# Shaping a minibinder against a SAM-dependent methyltransferase

The target is a SAM-dependent methyltransferase from Betaproteobacteria, possibly just one domain of it, and the starting design is a helical minibinder of 77 residues. Nothing here is measured: structures are predicted, and each outcome comes from comparing modelled interfaces.

Target sequence: MSDRSQESAFRSPQGEGARNNDLPFSPAAERNQQPILEVLRVVLPSQGTALEIAAGTGQHAVHFAAGLPAWSWQPTDQEPAMLPVIDARVREAGLGNVRAAQRLDVLSPTWPSEGPGFDAPFDAIFCANMLHISPWATCAALMQGASRHLGSEGVMITYGPYLEDHVPTSEGNLRFNDSLRATHPEWGIRRLEAVAEQAAVVGLQLKARHAMPANNLLLVWSRAGQAAREGTY

Starting binder: SEEHDRLMAEIRELAALLRERAPDDPEMQEAANDYLEERDNASGVFFGGHPEAGLEMLQEVIDQLKEVIAEVEAANA

This is the structural model for those sequences.
């Protein structure tokens, strides 16, 4: 009998520690995890090691590691309080291919921000929903760190809402952008073209654009010079 | 958090109420979907390291939904 279930898909907290229904839960992550995974299976090689930036509740880390069993997943978050949440969710899922969460603020001069250094470049760097709720300087920092830590054939994948110069913006994203700017003057949905300019500064380029549900994009970034060498992507 | 989850559920209920009060209005049916999207975006801000901002944005969605429902009910009267 599963007493971890409540009136909805999410269990209500009972004030008890260390149980699955006591963990923070993001309905947005629950809905977008499968569509994102379907694209990851198409764009990623069959095995590798991934860095996840801004892993939040750890729902993506668990879902992607379960759906990509030949991948090793390194979740990170800048908020230290989220690290034990991620680890607890991974432990409850019983996964063996997820590393312990590490603290990583992309603005830090070295990655990770605390703890042991990464022992090898990554085949993928995944970052969902960070750029629009952070200062613009975070974009340059993300690109700089990705350039330092991607392997020669690695890709960075960013997911979230974007503005595009020649694509009409949905009403939902227009309202979200207004709300973000009202909340913090440095926040806002970023122009894809501006993000691409920052990527180019560090030798990264937009390799692929995938339209996603809820007017979001999944963007695949790769090293610029290597895309021309043998056609490997 | 309990407050985050309560506001998420309230928006779900208000969006359902908007649909119920404007069953033959395709623009209001689409608006209800848009408010649920806004709810989820605000939840993303909450879990993205800004819990106070996320809660404020969730409350704004509630306030906007209540205004739209009141306008629909007044138009139906």
């Amino acid at each position: 009998m599963s007493d971890r279930s409540q009136e909805s898909a999410f269990r209500s907290p009972q004030g008890e520690g260390a149980r699955n229904n006591d963990l923070p839960f993001s309905p947005a992550a629950e809905r977008n995890q499968q569509p994102i995974l379907e694209v990851l299976r198409v764009v990623l090689p069959s095995q590798g090691t991934a860095l996840e930036i801004a892993a939040g509740t750890g729902q993506h880390a668990v879902h992607f590691a379960a759906g990509l069993p030949a991948w090793s997943w390194q979740p990170t978050d800048q908020e230290p309080a989220m690290l034990p949440v991620i680890d607890a969710r991974v432990r409850e899922a019983g996964l063996g291919n997820v590393r312990a969460a590490q603290r990583l603020d992309v603005l830090s001069p070295t990655w990770p921000s605390e703890g042991p250094g990464f022992d090898a470049p990554f085949d993928a760097i995944f970052c969902a929903n960070m750029l629009h709720i952070s200062p613009w300087a975070t974009c340059a920092a993300l690109m700089q760190g990705a350039s330092r830590h991607l392997g020669s054939e690695g890709v960075m994948i960013t997911y979230g809402p974007y503005l595009e110069d020649h694509v009409p913006t949905s009403e939902g994203n227009l309202r979200f952008n207004d709300s973000l700017r009202a909340t913090h003057p440095e926040w806002g949905i970023r122009r894809l073209e501006a993000v691409a300019e920052q990527a180019a500064v560090v030798g990264l380029q937009l390799k692929a654009r995938h339209a996603m549900p809820a007017n979001n994009l999944l963007l695949v970034w790769s090293r610029a010079g290597q895309a021309a060498r043998e056609g490997t992507y | 958090s309990e407050e985050h989850d309560r506001l998420m559920a309230e928006i779900r209920e208000l969006a359902a109420l908007l649909r119920e009060r404007a069953p033959d209005d395709p623009e209001m049916q689409e608006a209800a979907n848009d408010y649920l999207e806004e709810r989820d975006n605000a939840s993303g801000v909450f879990f993205g390291g800004h819990p106070e901002a996320g809660l404020e944005m969730l409350q704004e969605v509630i306030d906007q939904l209540k205004e739209v429902i009141a306008e629909v009910e007044a138009a139906n009267a």

The binder lays its second helix across the target. Its Phe47 rests on the target's Pro24, Phe25, Ser26 and Thr57, while its Asn41, Val45, His50, Ala53 and Met57 gather around the target's Phe176 and Trp187. Acidic binder side chains pair with the target's Arg31 and Arg175.

Each step makes substitutions in the best binder so far, called the parent.

## Step 1: positions 34, 40 and 47

We begin with asparagine in place of Asp34, glutamate in place of Asp40 and lysine in place of Phe47. The two aspartates form salt bridges with the target's Arg175 and Arg31, respectively, and Phe47 lies on the target's Pro24 patch.

The predicted binding verdict is strongly unfavorable, so the starting design stays. No reliable pose emerges. Putting a charge where a ring was packed is a plausible cause, though either other substitution could contribute.

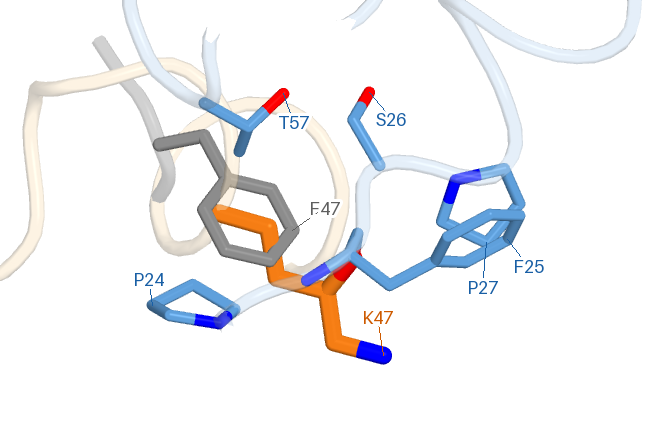
Lysine in place of Phe47 near the target's Pro24, Phe25, Ser26 and Thr57, with the old side chain gray, the new one orange and target residues blue. These views use one predicted model apiece and draw its polar contacts as dashes; a bond that most other predictions lack is treated as absent in the text.

## Step 2: positions 37, 47 and 50

Next come lysine in place of Glu37, valine in place of Phe47 and isoleucine in place of His50. Glu37 touches the target's Ala214, and Phe47 covers its usual patch. His50 leans on the target's Ile133 and Trp187, hydrogen bonding to the Ile133 backbone.

Compared with the parent, this produces much looser predicted binding. The binder shifts, and although Lys37 gains hydrogen bonds to the target's Asn173 and Ala214, Val47 only grazes its patch and Ile50 keeps just Trp187. The new bonds probably cannot repay those losses.

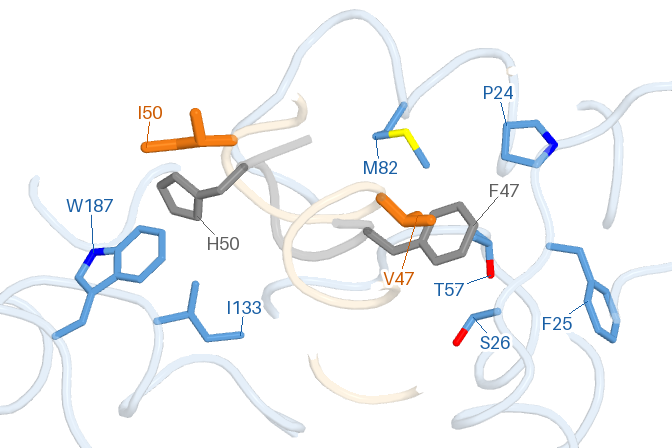
Valine in place of Phe47 and isoleucine in place of His50, with the target's Phe25, Thr57, Ile133 and Trp187.

## Step 3: positions 38, 40 and 45

This variant has lysine in place of Glu38, serine in place of Asp40 and isoleucine in place of Val45. The acids pair with the target's Arg175 and Arg31, and Val45 sits against its Phe176 and Trp187.

The prediction is a large setback, with no dependable pose to inspect. Removing both acids and facing an arginine with lysine likely spoils the charge match.

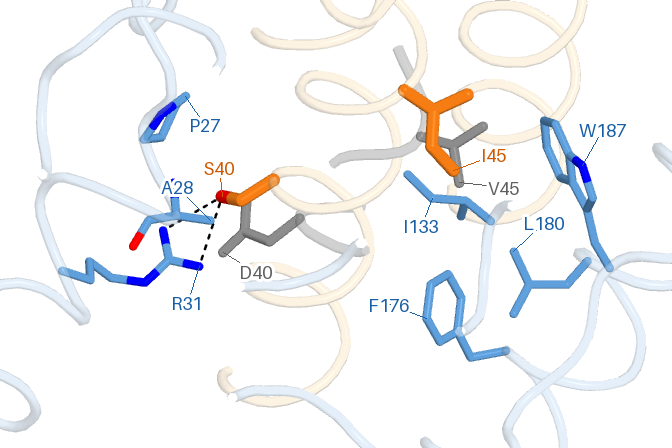
Serine in place of Asp40 and isoleucine in place of Val45, with the target's Arg31, Phe176 and Trp187.

## Step 4: positions 38, 44 and 53

Here we have threonine in place of Glu38, tyrosine in place of Gly44 and glycine in place of Ala53. In the parent, Glu38 pairs with the target's Arg175, Gly44 skims its Ile133 and Ala53 touches its Trp187.

The computed verdict is unfavorable. Tyr44 reaches the target's Ala28 and Asn129, but the salt bridge and the Ala53 contact disappear. Those losses, perhaps with a glycine-weakened helix, may outweigh the added packing.

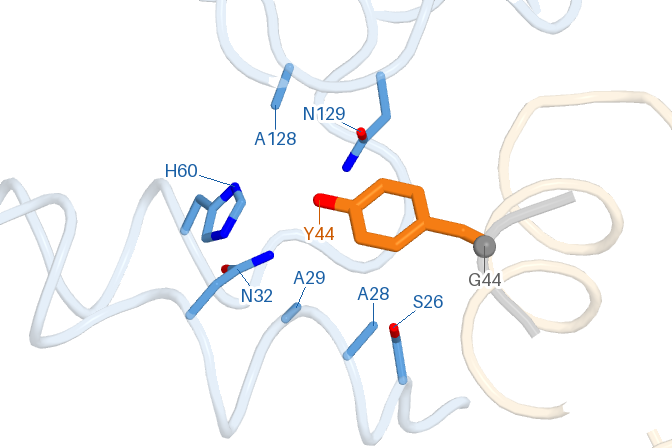
Tyrosine in place of Gly44, near the target's Ala28 and Asn129.

## Step 5: positions 42 and 44

Now try valine in place of Ala42 and asparagine in place of Gly44. Ala42 has no consistent target contact, and Gly44 only brushes the target's Ile133.

Against the parent, the pair gives tighter predicted binding, and both are carried forward. Val42 meets the target's Phe176 and Asn44 settles against its Asn129, although binder Ala53 leaves Trp187. Both seem to fill spare room with suitable chemistry, nonpolar against a ring and amide against amide, but their shares cannot be separated.

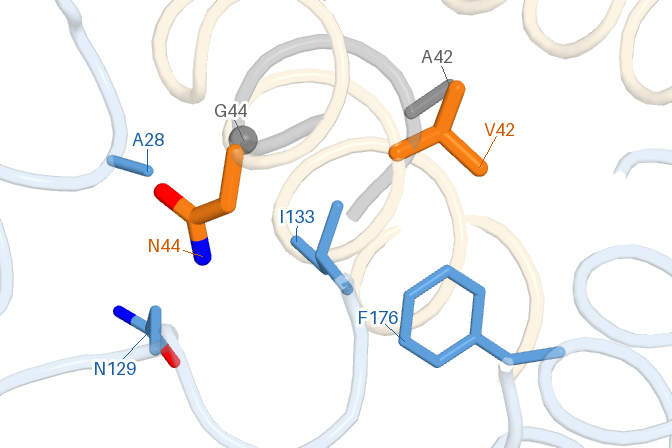
Valine in place of Ala42 and asparagine in place of Gly44, with the target's Phe176 and Asn129.

## Step 6: positions 44 and 47

The substitutions are serine in place of Asn44, which touches the target's Asn129, and tyrosine in place of Phe47, on the target's Pro24 patch.

This is likely a setback for modelled binding. Tyr47 keeps the ring's contacts and adds a hydrogen bond to the target's Phe25 backbone, while Ser44 hardly reaches its neighbors. Serine may be too short, or the tyrosine hydroxyl may be costly to bury.

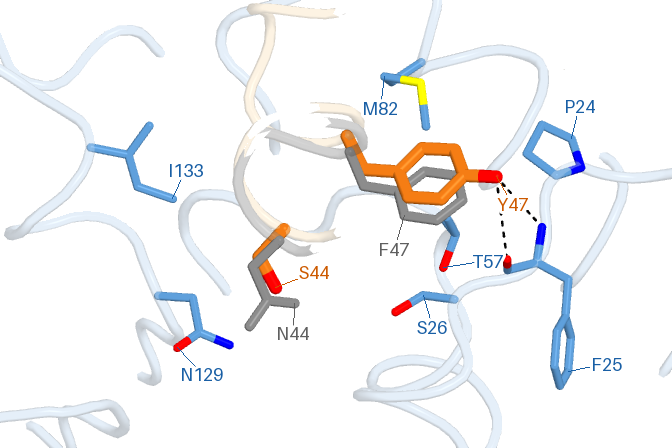
Tyrosine in place of Phe47 and serine in place of Asn44, with the target's Phe25, Thr57 and Asn129.

## Step 7: positions 38 and 45

Consider tyrosine in place of Glu38 and methionine in place of Val45. Glu38 lies along the target's Arg175 and Phe176, pairing with the arginine, and Val45 nestles among its Ile133, Phe176 and Trp187.

The predicted verdict is heavily unfavorable. In a shifted pose, Tyr38 hydrogen bonds to the target's Ser179 but cannot form the salt bridge, and Met45 trades Phe176 for Leu180. The lost charge or the extra bulk could be responsible.

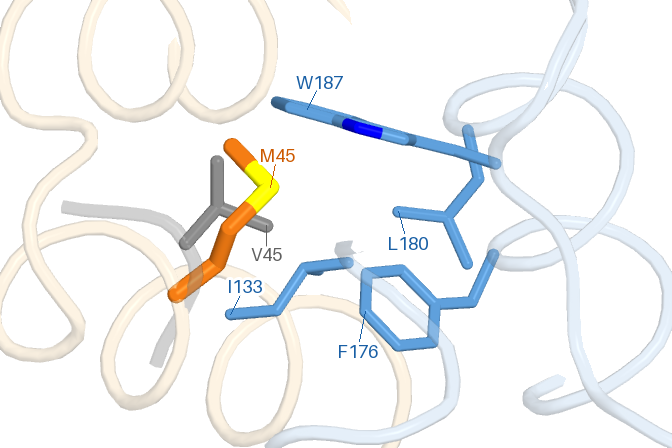
Methionine in place of Val45, among the target's Ile133, Phe176, Leu180 and Trp187.

## Step 8: positions 39 and 47

This step puts aspartate in place of Arg39 and serine in place of Phe47. Arg39 sits near the like charge of the target's Arg31, and Phe47 spans the target's Pro24 to Ser26 and Thr57.

Predicted binding is far looser than the parent's. Asp39 does pair with Arg31, but Ser47 holds only Ser26. The binder moves, its Met8 leaving the target's Pro27 and its Val45 leaving Trp187. A new salt bridge seems a poor exchange for the ring.

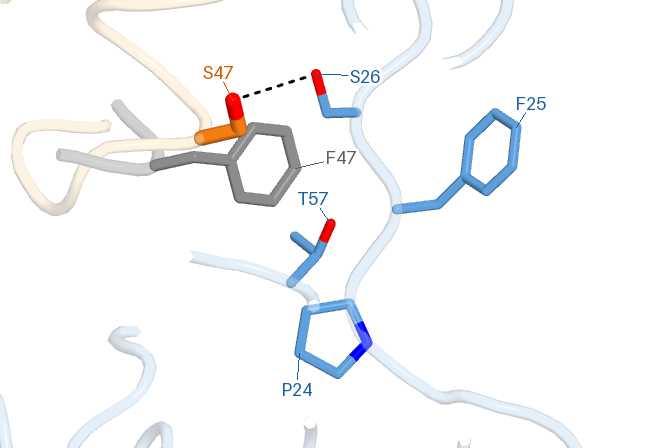
Serine in place of Phe47, beside the target's Pro24, Phe25, Ser26 and Thr57.

## Step 9: positions 5 and 57

Next are leucine in place of Asp5, which grazes the target's Phe25, and proline in place of Met57, which lies across its Phe176, Ser179, Leu180 and Thr183.

Expect a large setback. Leu5 finds no lasting partner, Pro57 keeps only Ser179, and the pose changes, loosening binder Phe47 from its patch. Proline removes a long nonpolar side chain and probably distorts the third helix too.

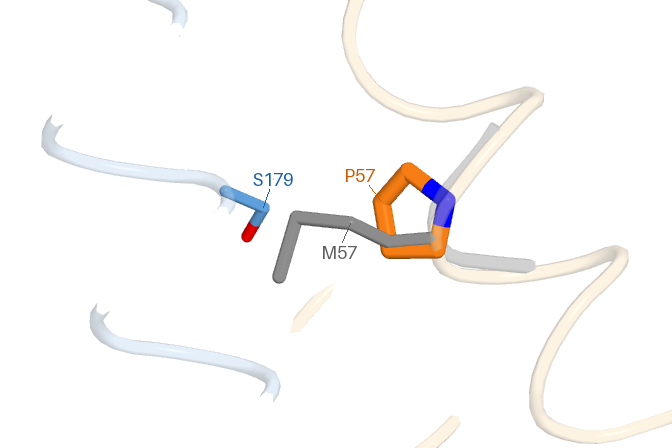
Proline in place of Met57 near the target's Ser179, with the old binder laid onto the new pose.

## Step 10: positions 41 and 46

We try tyrosine in place of Asn41 and leucine in place of Phe46. Asn41 hydrogen bonds to the target's Asn173 and rests on its Phe176, while Phe46 has no regular target contact.

The computed verdict is unfavorable. Tyr41 keeps Phe176, reaches the target's Ala28 and bonds to its Asn216 instead, and Leu46 scarcely touches the target. Binder Val42 and Val45 both slip off Phe176, suggesting that the larger ring displaces the helix.

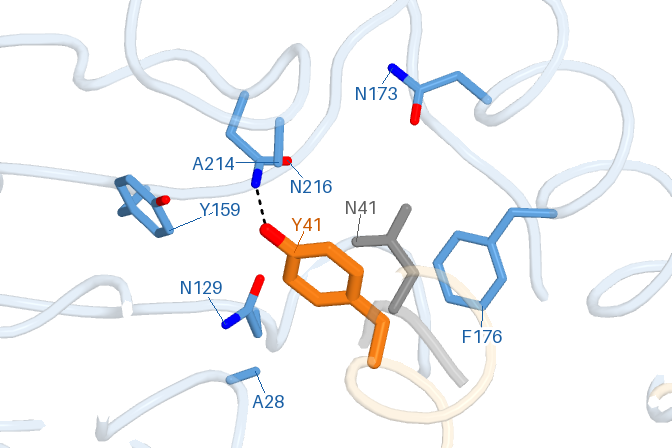
Tyrosine in place of Asn41, with the target's Ala28, Asn173, Phe176 and Asn216.

## Step 11: positions 41 and 42

Here it is isoleucine in place of Asn41 and asparagine in place of Val42. Both old residues touch the target's Phe176, and Asn41 also bonds to its Asn173.

The swap produces much looser predicted binding, and no trustworthy pose. It plausibly puts each chemistry in an unsuitable spot, with no hydrogen bond for Asn173 and a polar group against Phe176.

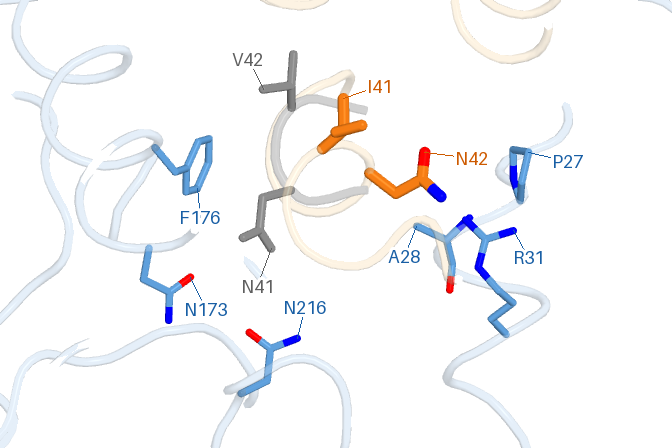
Isoleucine in place of Asn41 and asparagine in place of Val42, laid onto the parent's pose near the target's Asn173 and Phe176.

## Step 12: positions 8 and 41

This pair is asparagine in place of Met8, which rests on the target's Pro27, and valine in place of Asn41, the partner of its Asn173 and Phe176.

Modelled binding takes a large setback. Asn8 nearly loses Pro27, Val41 keeps Phe176 without the hydrogen bond, and the shifted binder lifts Val45 off Phe176. Every replacement of Asn41 loses ground, hinting that its small amide matters, though none is tested alone.

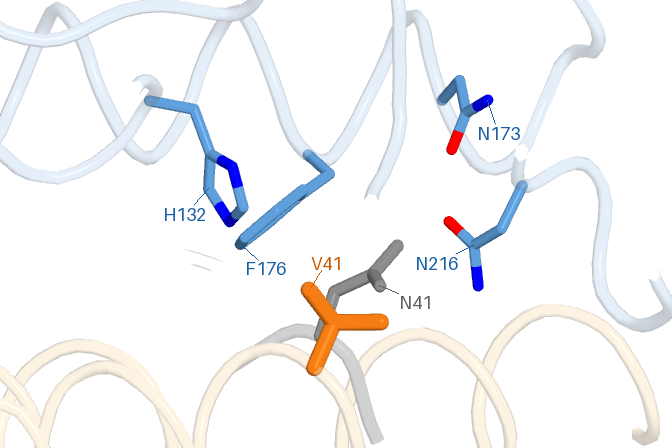
Valine in place of Asn41, near the target's Asn173 and Phe176.

## Step 13: positions 12, 52 and 67

Now we have glutamate in place of Arg12, lysine in place of Glu52 and glutamine in place of Glu67. None of the old residues touches the target consistently.

The predicted verdict is favorable, and all three join the parent. The new residues make no stable target contacts either, so contacts do not explain the gain.

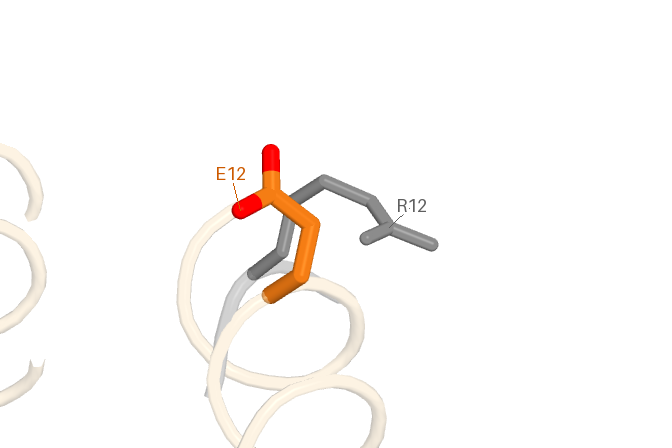
Glutamate in place of Arg12, with no target residue close enough to draw.

## Step 14: positions 39 and 64

The substitutions are methionine in place of Arg39, which sits near the target's Arg31, and serine in place of Gln64, which brushes its Arg175.

Compared with the parent, this gives tighter predicted binding, and both are kept. Met39 only skims Arg31 and Ser64 has no steady partner. However, binder Glu12 now pairs with Arg31, and binder Glu60 hydrogen bonds to the target's Ser179. Removing the repelling arginine may let Glu12 approach, though Ser64 could share the credit.

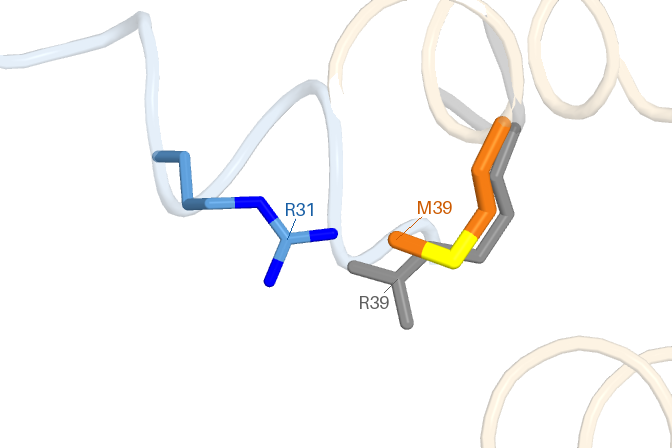
Methionine in place of Arg39, beside the target's Arg31.

## Step 15: positions 37, 40 and 47

This variant has isoleucine in place of Glu37, leucine in place of Asp40 and threonine in place of Phe47. Glu37 touches the target's Ala214 and bonds to its Asn215, Asp40 touches its Ala28 and pairs with Arg31, and Phe47 covers the Pro24 patch.

The prediction is a large setback. Ile37 and Leu40 still pack but give up their polar bonds, and Thr47 loses Pro24 and Phe25. As the pose shifts, binder Glu12, Asn41 and Glu60 lose their polar bonds too. Nonpolar packing apparently cannot make up for the acids and the ring together.

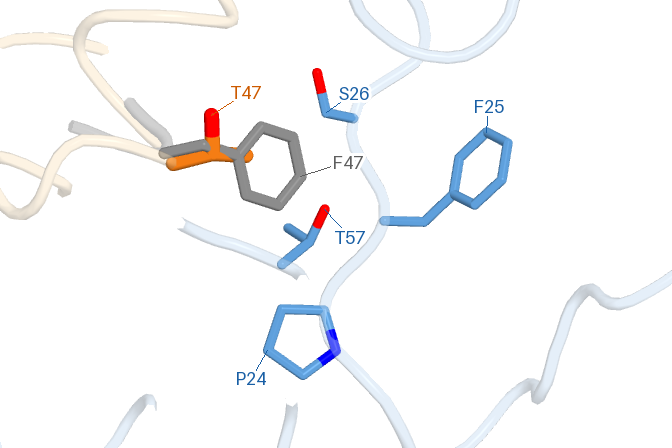
Threonine in place of Phe47, with the target's Pro24, Phe25, Ser26 and Thr57.

## The resulting design

The best design comes from step 14 and carries the substitutions of steps 5, 13 and 14. Its predicted binding is far better than the start's, and its interface is modelled with confidence.

Final binder: SEEHDRLMAEIEELAALLRERAPDDPEMQEAANDYLEEMDNVSNVFFGGHPKAGLEMLQEVIDSLKQVIAEVEAANA

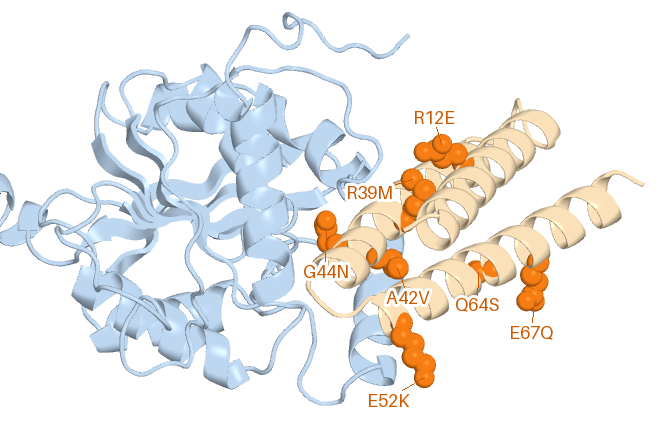
The whole final complex, with the target pale blue, the binder pale orange and the side chains that differ from the start as orange spheres.

## What this target wants

The predictions favor phenylalanine at binder position 47, covering the target's Pro24, Phe25, Ser26 and Thr57. Around the target's Phe176 and Trp187, they favor compact valines at binder positions 42 and 45, methionine at 57 and histidine at 50. Asparagines at 41 and 44 suit the target's Asn173 and Asn129, and binder Met8 covers its Pro27.

Near the target's arginines, the predictions favor acids: binder Glu12 and Asp40 for Arg31, and Glu38 for Arg175, with a neutral residue at 39. Binder Glu37 and Glu60 add hydrogen bonds to the target's Asn215 and Ser179.

They argue against small or charged residues at 47, bulky or nonpolar ones at 41, proline in the third helix, and positive charge facing either arginine. Because substitutions always come in groups, these are patterns across designs, and no single residue's effect is isolated.